# Exploring a minibinder's interface with a carbohydrate-binding family 9-like protein

The surface this binder covers is a stretch of β-strands edged by loops and a short helix, with aromatic side chains among charged and polar ones. It belongs to a carbohydrate-binding family 9-like protein from Oscillospiraceae.

Target sequence: MKITAVLQDSMPAFDMLPAVYPTDFPQEKGSFKPFMHTRLAAVAGVGLYVNHAVFENPDLIPIQRDEGDIFQNCCASFSLDPFPQASRYYINVTCDIYGGFLATLCDGAEIVDDLTREICADFTPLTQGGYNEIGVYWGCTFLLSERLFERLYGAHQLDETTVMKGNLYICCQNPKMAHFGTVSPVEERENPSVYRTDGFCDIEFLRL

Starting minibinder, 77 residues: MKYLIEVIAKGSKSFVLVDGASPFFKQEEDAKEFVKFAKDNDYDKVLVYRSDDSDDIDDAELFIEADFKNGKYIIND

Modelled complex:
Amino acid sequence: MKITAVLQDSMPAFDMLPAVYPTDFPQEKGSFKPFMHTRLAAVAGVGLYVNHAVFENPDLIPIQRDEGDIFQNCCASFSLDPFPQASRYYINVTCDIYGGFLATLCDGAEIVDDLTREICADFTPLTQGGYNEIGVYWGCTFLLSERLFERLYGAHQLDETTVMKGNLYICCQNPKMAHFGTVSPVEERENPSVYRTDGFCDIEFLRL
Amino acid sequence: MKYLIEVIAKGSKSFVLVDGASPFFKQEEDAKEFVKFAKDNDYDKVLVYRSDDSDDIDDAELFIEADFKNGKYIIND
């Protein structure tokens, strides 16, 4: 399994880029499985832009945010070890339909630092959403900057020789609408978590 | 090329997801993955149309007809 990011000369038009989809739902049988696609675009001198788009069943989505735990909401999550040779630490970014945004530096299952303020200072994350009769759609766009990569890993190179590791998740731990979907397959667990490195796959960069 | 998707929920009115109002459907693969999602989630039917530039479904060509209720699945190349 591999994930493709696209090298761009400027801020991407995401709807023109290829997407990846979480299609592996190891712990759900017959329940609602959200539709998500993610597009990754790298701009040398700037960083890695990430765009999620999610479509969910409105009958199962609470209209109120759980202020104590983002994972009680429907959320999109991205884990990235941008320079695996430099560090075993990875970045996780989780966002939800309500504008919740949580970014962490992680070591295996442990959160070792909160990156939220720094990432938001580099680029204010964009959250979009709407309702219709049969679904809720929403999106989130954020930036993992080259400055962040340099500070955490001592490296920032974004070109066709760059290979990162990571995975993408669509998840919710609220029992009314629990789900856990991945782009790269992971080991089935009774209480799934995005804070993991099993199933990390190559993220490769190409110019179209 | 853009893709317009008409979704028919169980016993419900249909609606169309157009690219001007939704980020999902600029690419054929997005539409095909949406059809798989809809099958897994008990929607009755999905119609995917292809259009050069128009958001009017009457100007679009039917590309995929997925009738999950009746077990029909047709791709028109």
């Amino acid at each position: 399994m591999k994930i493709t990011a696209v090298l761009q000369d400027s801020m991407p038009a995401f709807d023109m880029l290829p997407a990846v989809y979480p299609t592996d739902f190891p712990q759900e049988k017959g329940s609602f499985k959200p539709f998500m696609h993610t597009r990754l675009a790298a701009v040398a001198g700037v960083g890695l832009y990430v765009n999620h788009a999610v479509f969910e069943n409105p009958d199962l989505i609470p209209i109120q945010r759980d202020e104590g735990d983002i994972f009680q909401n429907c959320c999109a999550s991205f884990s990235l070890d941008p320079f695996p040779q430099a560090s075993r630490y990875y970045i996780n970014v989780t966002c939800d339909i309500y504008g919740g945004f949580l970014a962490t530096l992680c070591d295996g299952a442990e959160i070792v630092d909160d990156l939220t303020r720094e990432i938001c200072a580099d680029f204010t994350p964009l959250t979009q959403g709407g309702y219709n009769e049969i679904g809720v759609y929403w999106g989130c766009t954020f930036l993992l900057s080259e400055r962040l990569f340099e500070r955490l890993y001592g490296a920032h190179q974004l070109d066709e020789t760059t290979v990162m590791k990571g995975n993408l998740y669509i998840c919710c731990q609220n029992p009314k609408m629990a789900h856990f979907g991945t782009v790269s397959p992971v080991e089935e667990r009774e209480n799934p978590s995005v804070y993991r490195t099993d199933g990390f796959c190559d993220i490769e960069f190409l110019r179209l | 090329m853009k893709y317009l998707i008409e979704v028919i929920a169980k016993g419900s009115k249909s609606f169309v997801l157009v690219d001007g109002a939704s980020p999902f459907f600029k690419q054929e693969e997005d539409a095909k993955e949406f059809v798989k999602f809809a099958k897994d989630n008990d929607y009755d039917k999905v119609l995917v149309y292809r259009s050069d530039d128009s958001d009017d479904i009457d100007d679009a060509e039917l590309f995929i007809e997925a009738d999950f209720k009746n077990g029909k699945y047709i791709i028109n190349d």

All structures and binding effects here are predicted by computer, and none is measured at the bench. In each round, a script makes replacements in the binder, working from the best design so far, called the reference.

## Round 1

Q: What does p.Gln27Ala do in a binder loop?

A: The variant comes out behind in the prediction. Gln27 hydrogen-bonds to the backbone of target Asp15 and Leu17, which alanine's side chain cannot do. That loss may explain the result, though the variant cannot be placed reliably.

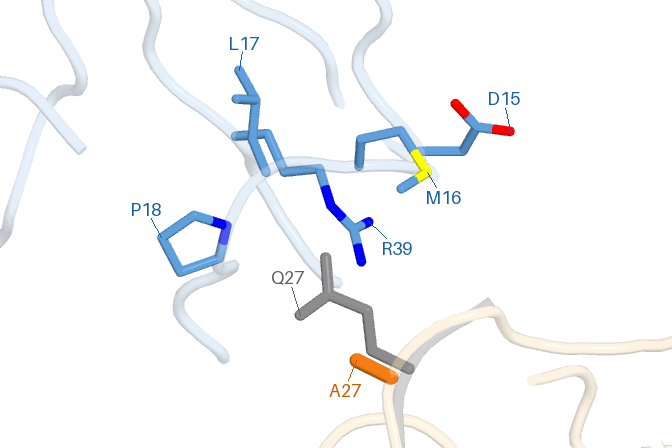
The p.Gln27Ala variant overlaid on the reference pose, with the old side chain gray, the new one orange, and target residues, including Asp15 and Leu17, blue. Dashes in these pictures mark polar contacts in a single prediction; a bond that most other predictions lack is treated as absent in the text.

## Round 2

Q: How does p.Glu33Met fare in the binder's first helix?

A: This design is more likely to bind, by the model, and becomes the reference. Both side chains rest against target Tyr21 and Phe35, but uncharged, flexible methionine plausibly suits those rings better than a carboxylate.

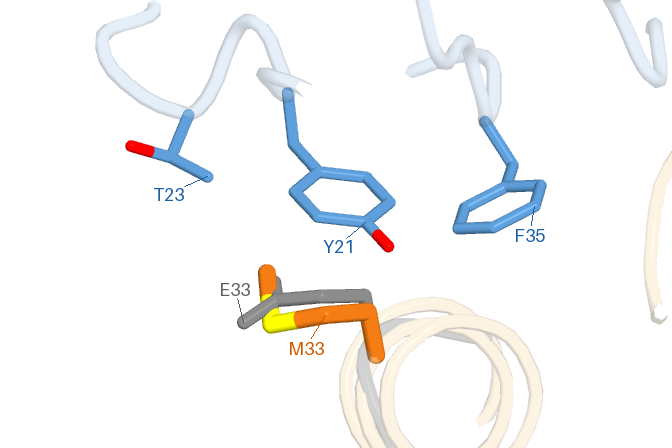
Replacement p.Glu33Met beside target Tyr21, Thr23 and Phe35.

## Round 3

Q: What comes of pairing p.Phe24Leu with p.Met33Gln?

A: The prediction is about level, so neither is kept. Loop residue Phe24 touches the target in the starting design but has no stable contact in this reference. Leu24 meets target Phe35, Ala53, Val54, Phe55 and Tyr137, with a backbone hydrogen bond to His37. Gln33 keeps target Tyr21 but loses Phe35, so a gain and a loss may cancel.

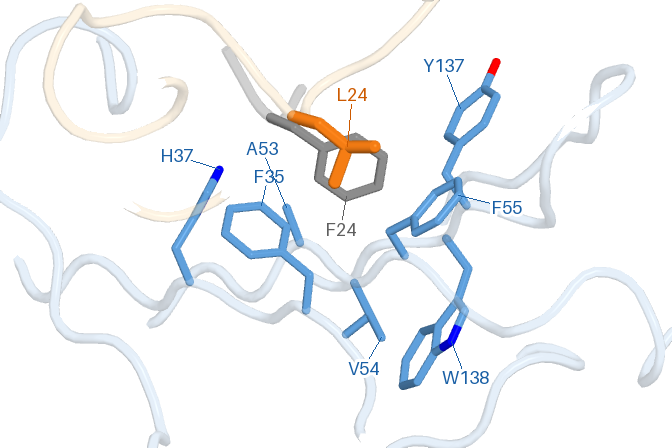
Replacement p.Phe24Leu among target Phe35, His37, Phe55 and Tyr137.

## Round 4

Q: What happens with p.Lys26Arg and p.Met33Ile together?

A: The pair falls far behind in the prediction. In the reference, loop residue Lys26 touches target Asp15, and Met33 touches target Tyr21 and Phe35. The variant has no trustworthy placement, and this round cannot separate the two replacements.

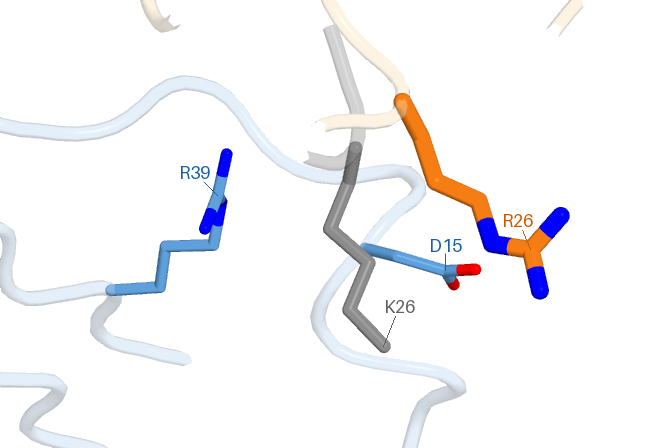
Replacement p.Lys26Arg overlaid on the reference pose, near target Asp15 and Arg39.

## Round 5

Q: And p.Met33Ile alone?

A: By the model, it is far less likely to bind, again with no dependable pose. Hydrophobicity is evidently not enough here. Isoleucine branches near the backbone and may fit the helix and the target's rings less well than methionine.

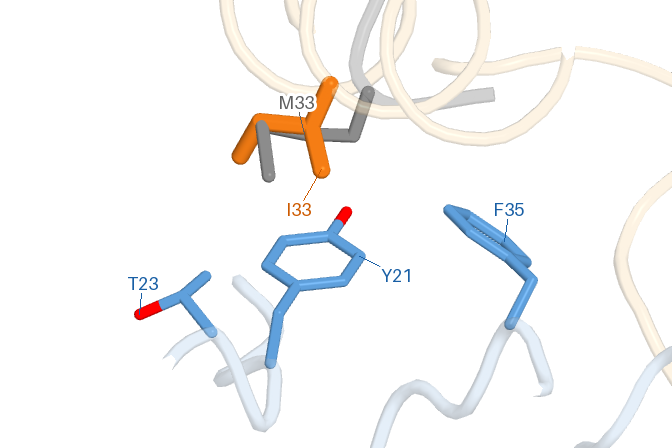
Replacement p.Met33Ile with target Tyr21, Thr23 and Phe35.

## Round 6

Q: How do the loop replacements p.Ser14Glu and p.Phe24Leu combine?

A: They come out ahead in the prediction, and both enter the reference. Ser14 grazes target Ile134, while Glu14 has no lasting contact. Leu24 nestles against target Phe35, Ala53, Val54 and Phe55, and its backbone bonds to His37. Binder Val16 and Val18 gain target Ile134, and Lys26 gains target Arg39, though Met33 loses target Phe35. Leucine offers the more visible explanation, but neither replacement is tested alone.

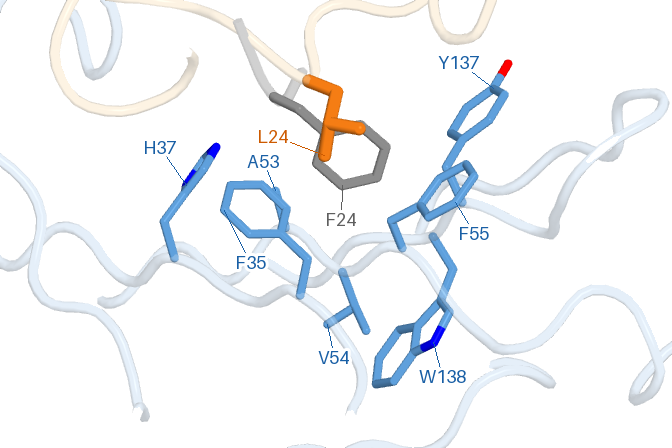
Replacement p.Phe24Leu facing target Phe35, His37, Ala53, Val54 and Phe55.

## Round 7

Q: What is the effect of p.Asp30Ala in the first helix?

A: Binding becomes far less likely, by the model. Asp30 hydrogen-bonds to target Tyr21 through both backbone and side chain, touches His37 and forms a salt bridge with Arg39. Removing the carboxylate probably breaks up this network, although the variant's pose is uncertain.

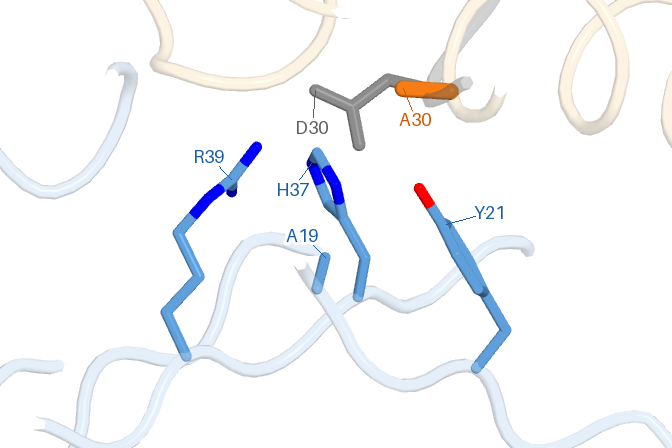
Replacement p.Asp30Ala near target Tyr21, His37 and Arg39.

## Round 8

Q: Where does p.Phe25Leu leave the design?

A: It finishes roughly even in the prediction and is not kept. This loop position goes from brushing target Phe35 to resting against it, while binder Leu24 loses target Ala53, perhaps an even trade.

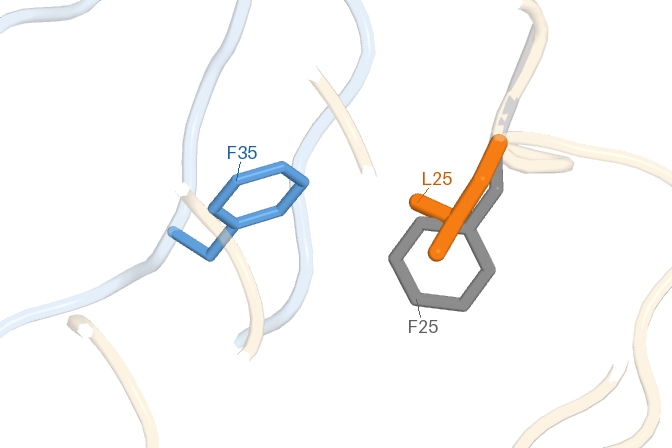
Replacement p.Phe25Leu next to target Phe35.

## Round 9

Q: What about p.Val18Tyr with p.Phe37Tyr?

A: This variant is less likely to bind, by the model. Loop residue Val18 contacts target Phe55 and Ile134, with a backbone bond to Asn132, whereas Tyr18 only skims Ile134. In the helix, Phe37 lies against target Phe32, Lys33, Pro34, Phe35 and Phe55. Tyr37 keeps only Phe35 of these, turning to target Thr23 and Phe25 and bonding to the backbone of Pro22 and Thr23. Either the bulk at 18 or the hydroxyl at 37 could be responsible.

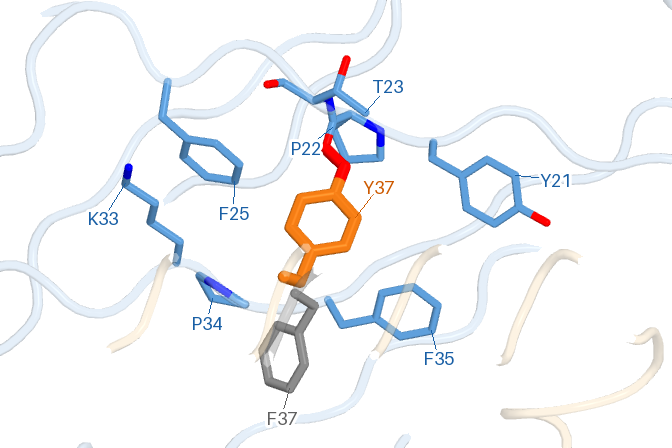
Replacement p.Phe37Tyr with target Pro22, Thr23, Phe25 and Phe35.

## Round 10

Q: How does the model respond to p.Lys26Met?

A: It finds binding about as likely, so lysine stays. Methionine keeps target Asp15 and Arg39 and exchanges His37 for Phe14, while binder Pro23 gains a backbone bond to target His37. A positive charge seems dispensable here.

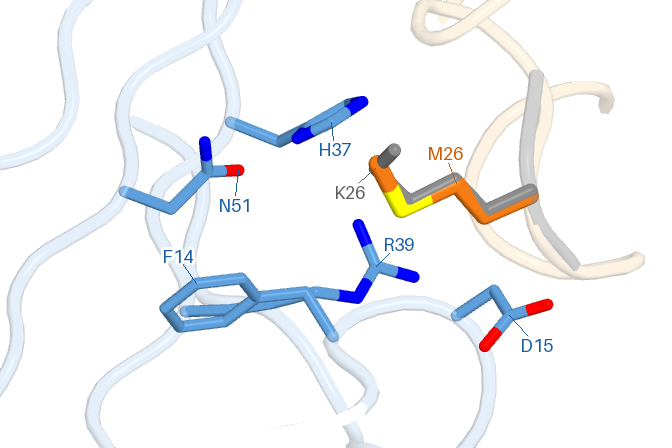
Replacement p.Lys26Met near target Phe14, Asp15, His37 and Arg39.

## Round 11

Q: What follows from p.Asn41Phe in the first helix?

A: The prediction puts it behind. Asn41 touches target Phe32 and Lys33 and hydrogen-bonds to the Lys33 backbone. Phenylalanine cannot make that bond and meets target Phe55 instead, while binder Phe37 loses target Phe32 and Phe55. New contacts elsewhere apparently do not compensate.

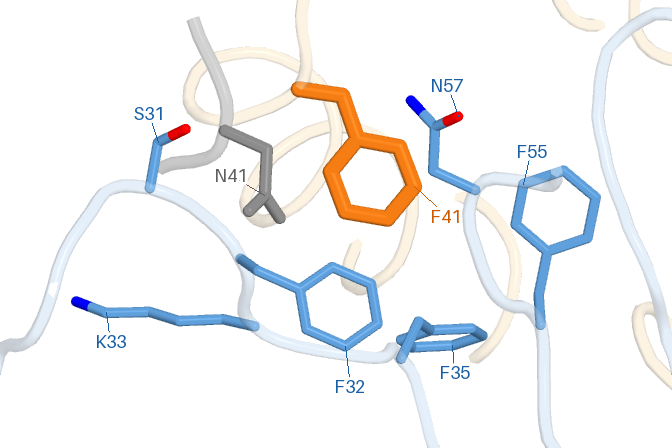
Replacement p.Asn41Phe among target Phe32, Lys33 and Phe55.

## Round 12

Q: How do p.Leu17His and p.Asp30Thr fare together?

A: They come out far behind in the prediction. Loop position 17 only grazes target Asn132 either way. Thr30 hydrogen-bonds to target Tyr21 and Arg39 but lacks the salt bridge and the backbone bond, and binder Leu24 loses target His37 and Phe55. Position 30 is the likelier cause, though it is not isolated.

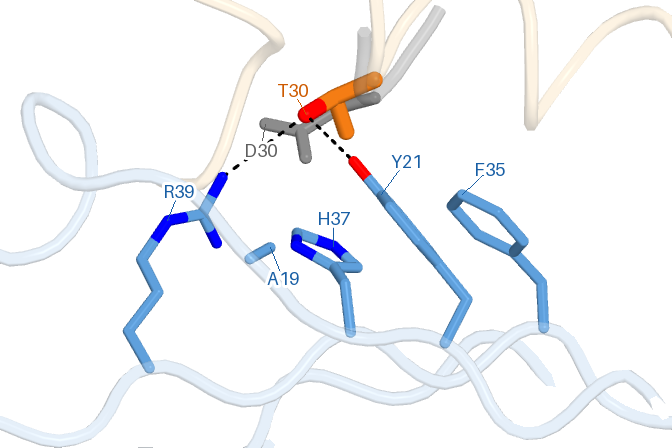
Replacement p.Asp30Thr with target Tyr21, Phe35, His37 and Arg39.

## Round 13

Q: What does p.Asn41Glu change?

A: The design is far less likely to bind, by the model. Glu41 scarcely reaches target Ser31, Phe32 and Lys33, and binder Phe37 loses target Phe32. Like phenylalanine, glutamate lacks asparagine's hydrogen-bond donor, suggesting that the bond to the target backbone matters.

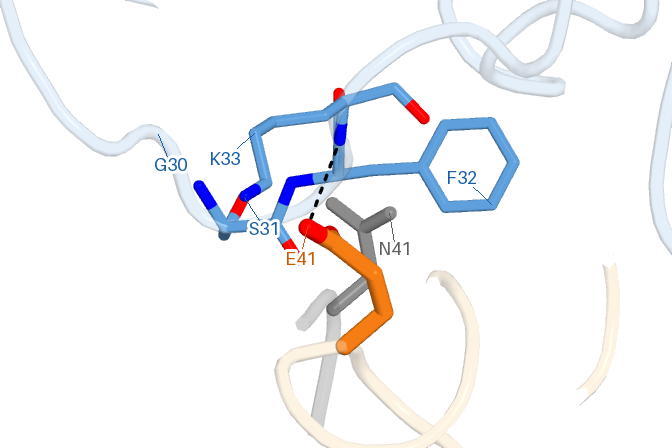
Replacement p.Asn41Glu beside target Ser31, Phe32 and Lys33.

## Round 14

Q: Where does p.Asp30Glu land?

A: It lands far behind in the prediction. Glutamate retains the salt bridge to target Arg39 and bonds to His37, but loses Tyr21. Binder Leu24 also gives up target His37, Ala53 and Phe55. Charge alone appears insufficient when the side chain is longer.

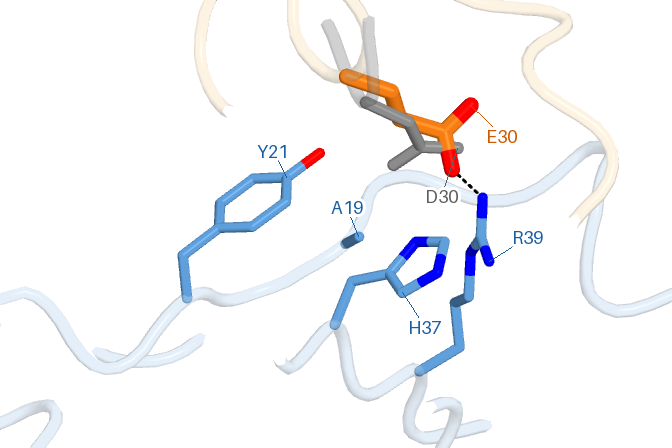
Replacement p.Asp30Glu facing target Tyr21, His37 and Arg39.

## Round 15

Q: How does p.Leu24Tyr compare with the reference?

A: By the model, it is less likely to bind. Tyrosine keeps target Ala53 and the backbone bond to His37 and reaches Tyr137, but leaves Phe35, Val54 and Phe55. The larger, more polar ring may fit this hydrophobic patch poorly.

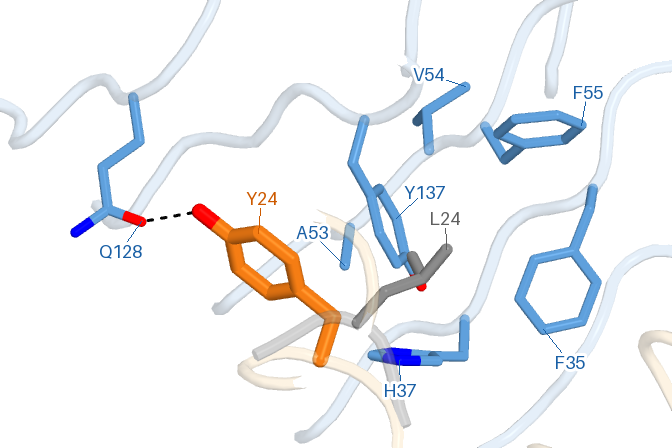
Replacement p.Leu24Tyr among target Phe35, Ala53, Phe55 and Tyr137.

## Round 16

Q: What happens with p.Asp30Gln?

A: The variant trails far behind in the prediction, with no reliable pose to inspect. Glutamine is neutral and longer than aspartate, so it presumably cannot reproduce the links to target Tyr21 and Arg39.

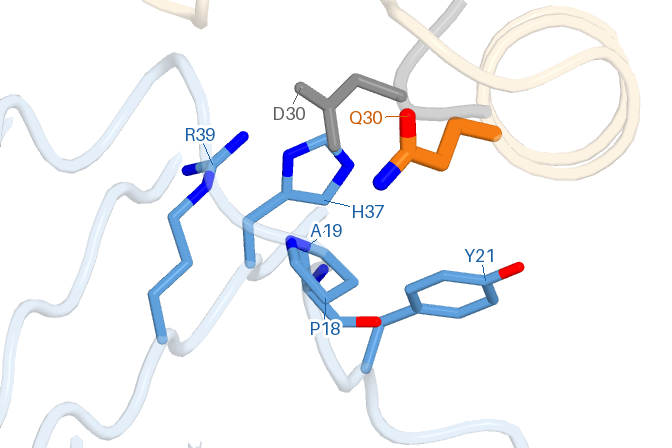
Replacement p.Asp30Gln near target Tyr21, His37 and Arg39.

## Round 17

Q: What does the loop replacement p.Pro23Ile do?

A: It comes out far ahead in the prediction and becomes the reference. Pro23 has no consistent target contact, whereas Ile23 leans on target Gln128 and Tyr137. The added hydrophobic surface probably helps, and removing proline's rigid ring may also let the loop adjust.

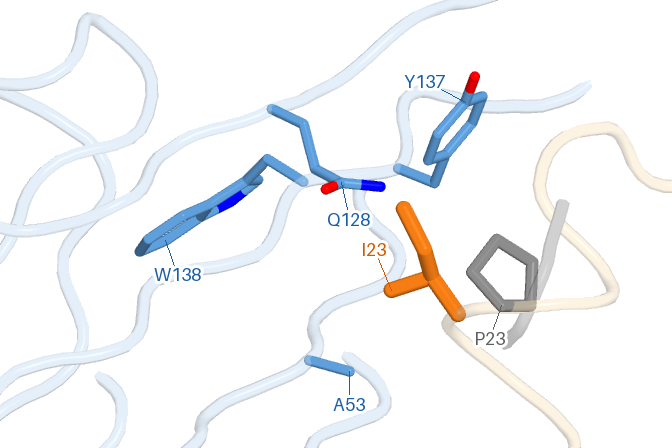
Replacement p.Pro23Ile beside target Gln128 and Tyr137.

## What this target asks of a binder

The best design comes from round 17 and carries p.Ser14Glu, p.Pro23Ile, p.Phe24Leu and p.Glu33Met. By the model, it is far more likely to bind than the start, and its interface is predicted with confidence.

Final sequence: MKYLIEVIAKGSKEFVLVDGASILFKQEEDAKMFVKFAKDNDYDKVLVYRSDDSDDIDDAELFIEADFKNGKYIIND

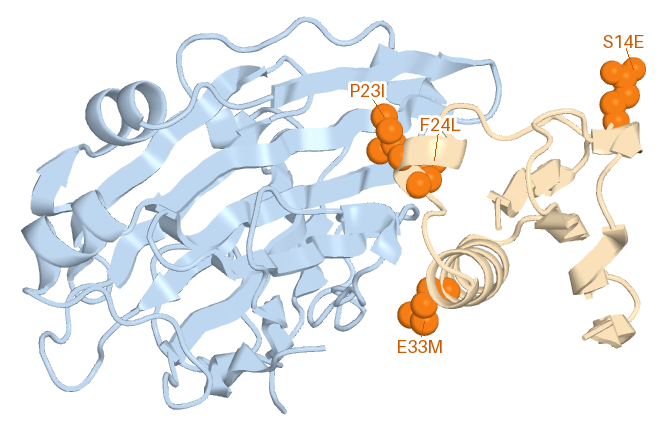
The final complex, with the target pale blue, the binder pale orange, and side chains that differ from the start as orange spheres.

The predictions favor two precise polar anchors on the binder's helix: aspartate at 30, linking target Tyr21, His37 and Arg39, and asparagine at 41, bonding to the backbone of target Lys33. They also prefer glutamine to alanine at 27, within reach of the target's Asp15 backbone.

Around these, they favor hydrophobic side chains of particular shapes: isoleucine at 23 against target Gln128 and Tyr137, leucine at 24 against target Phe35, Val54 and Phe55, and methionine at 33 against target Tyr21. Binder Phe34 and Phe37 also cover target Phe35 and Phe55, while binder Val7, Val16 and Val18 gather on target Ile134, though none of these is tested alone. Leucine at 25 and methionine at 26 are tolerated.

The predictions argue against changing the length or charge of binder Asp30, removing the hydrogen-bond donor at 41, placing isoleucine at 33, or introducing tyrosine at 24 or at 18 and 37 together.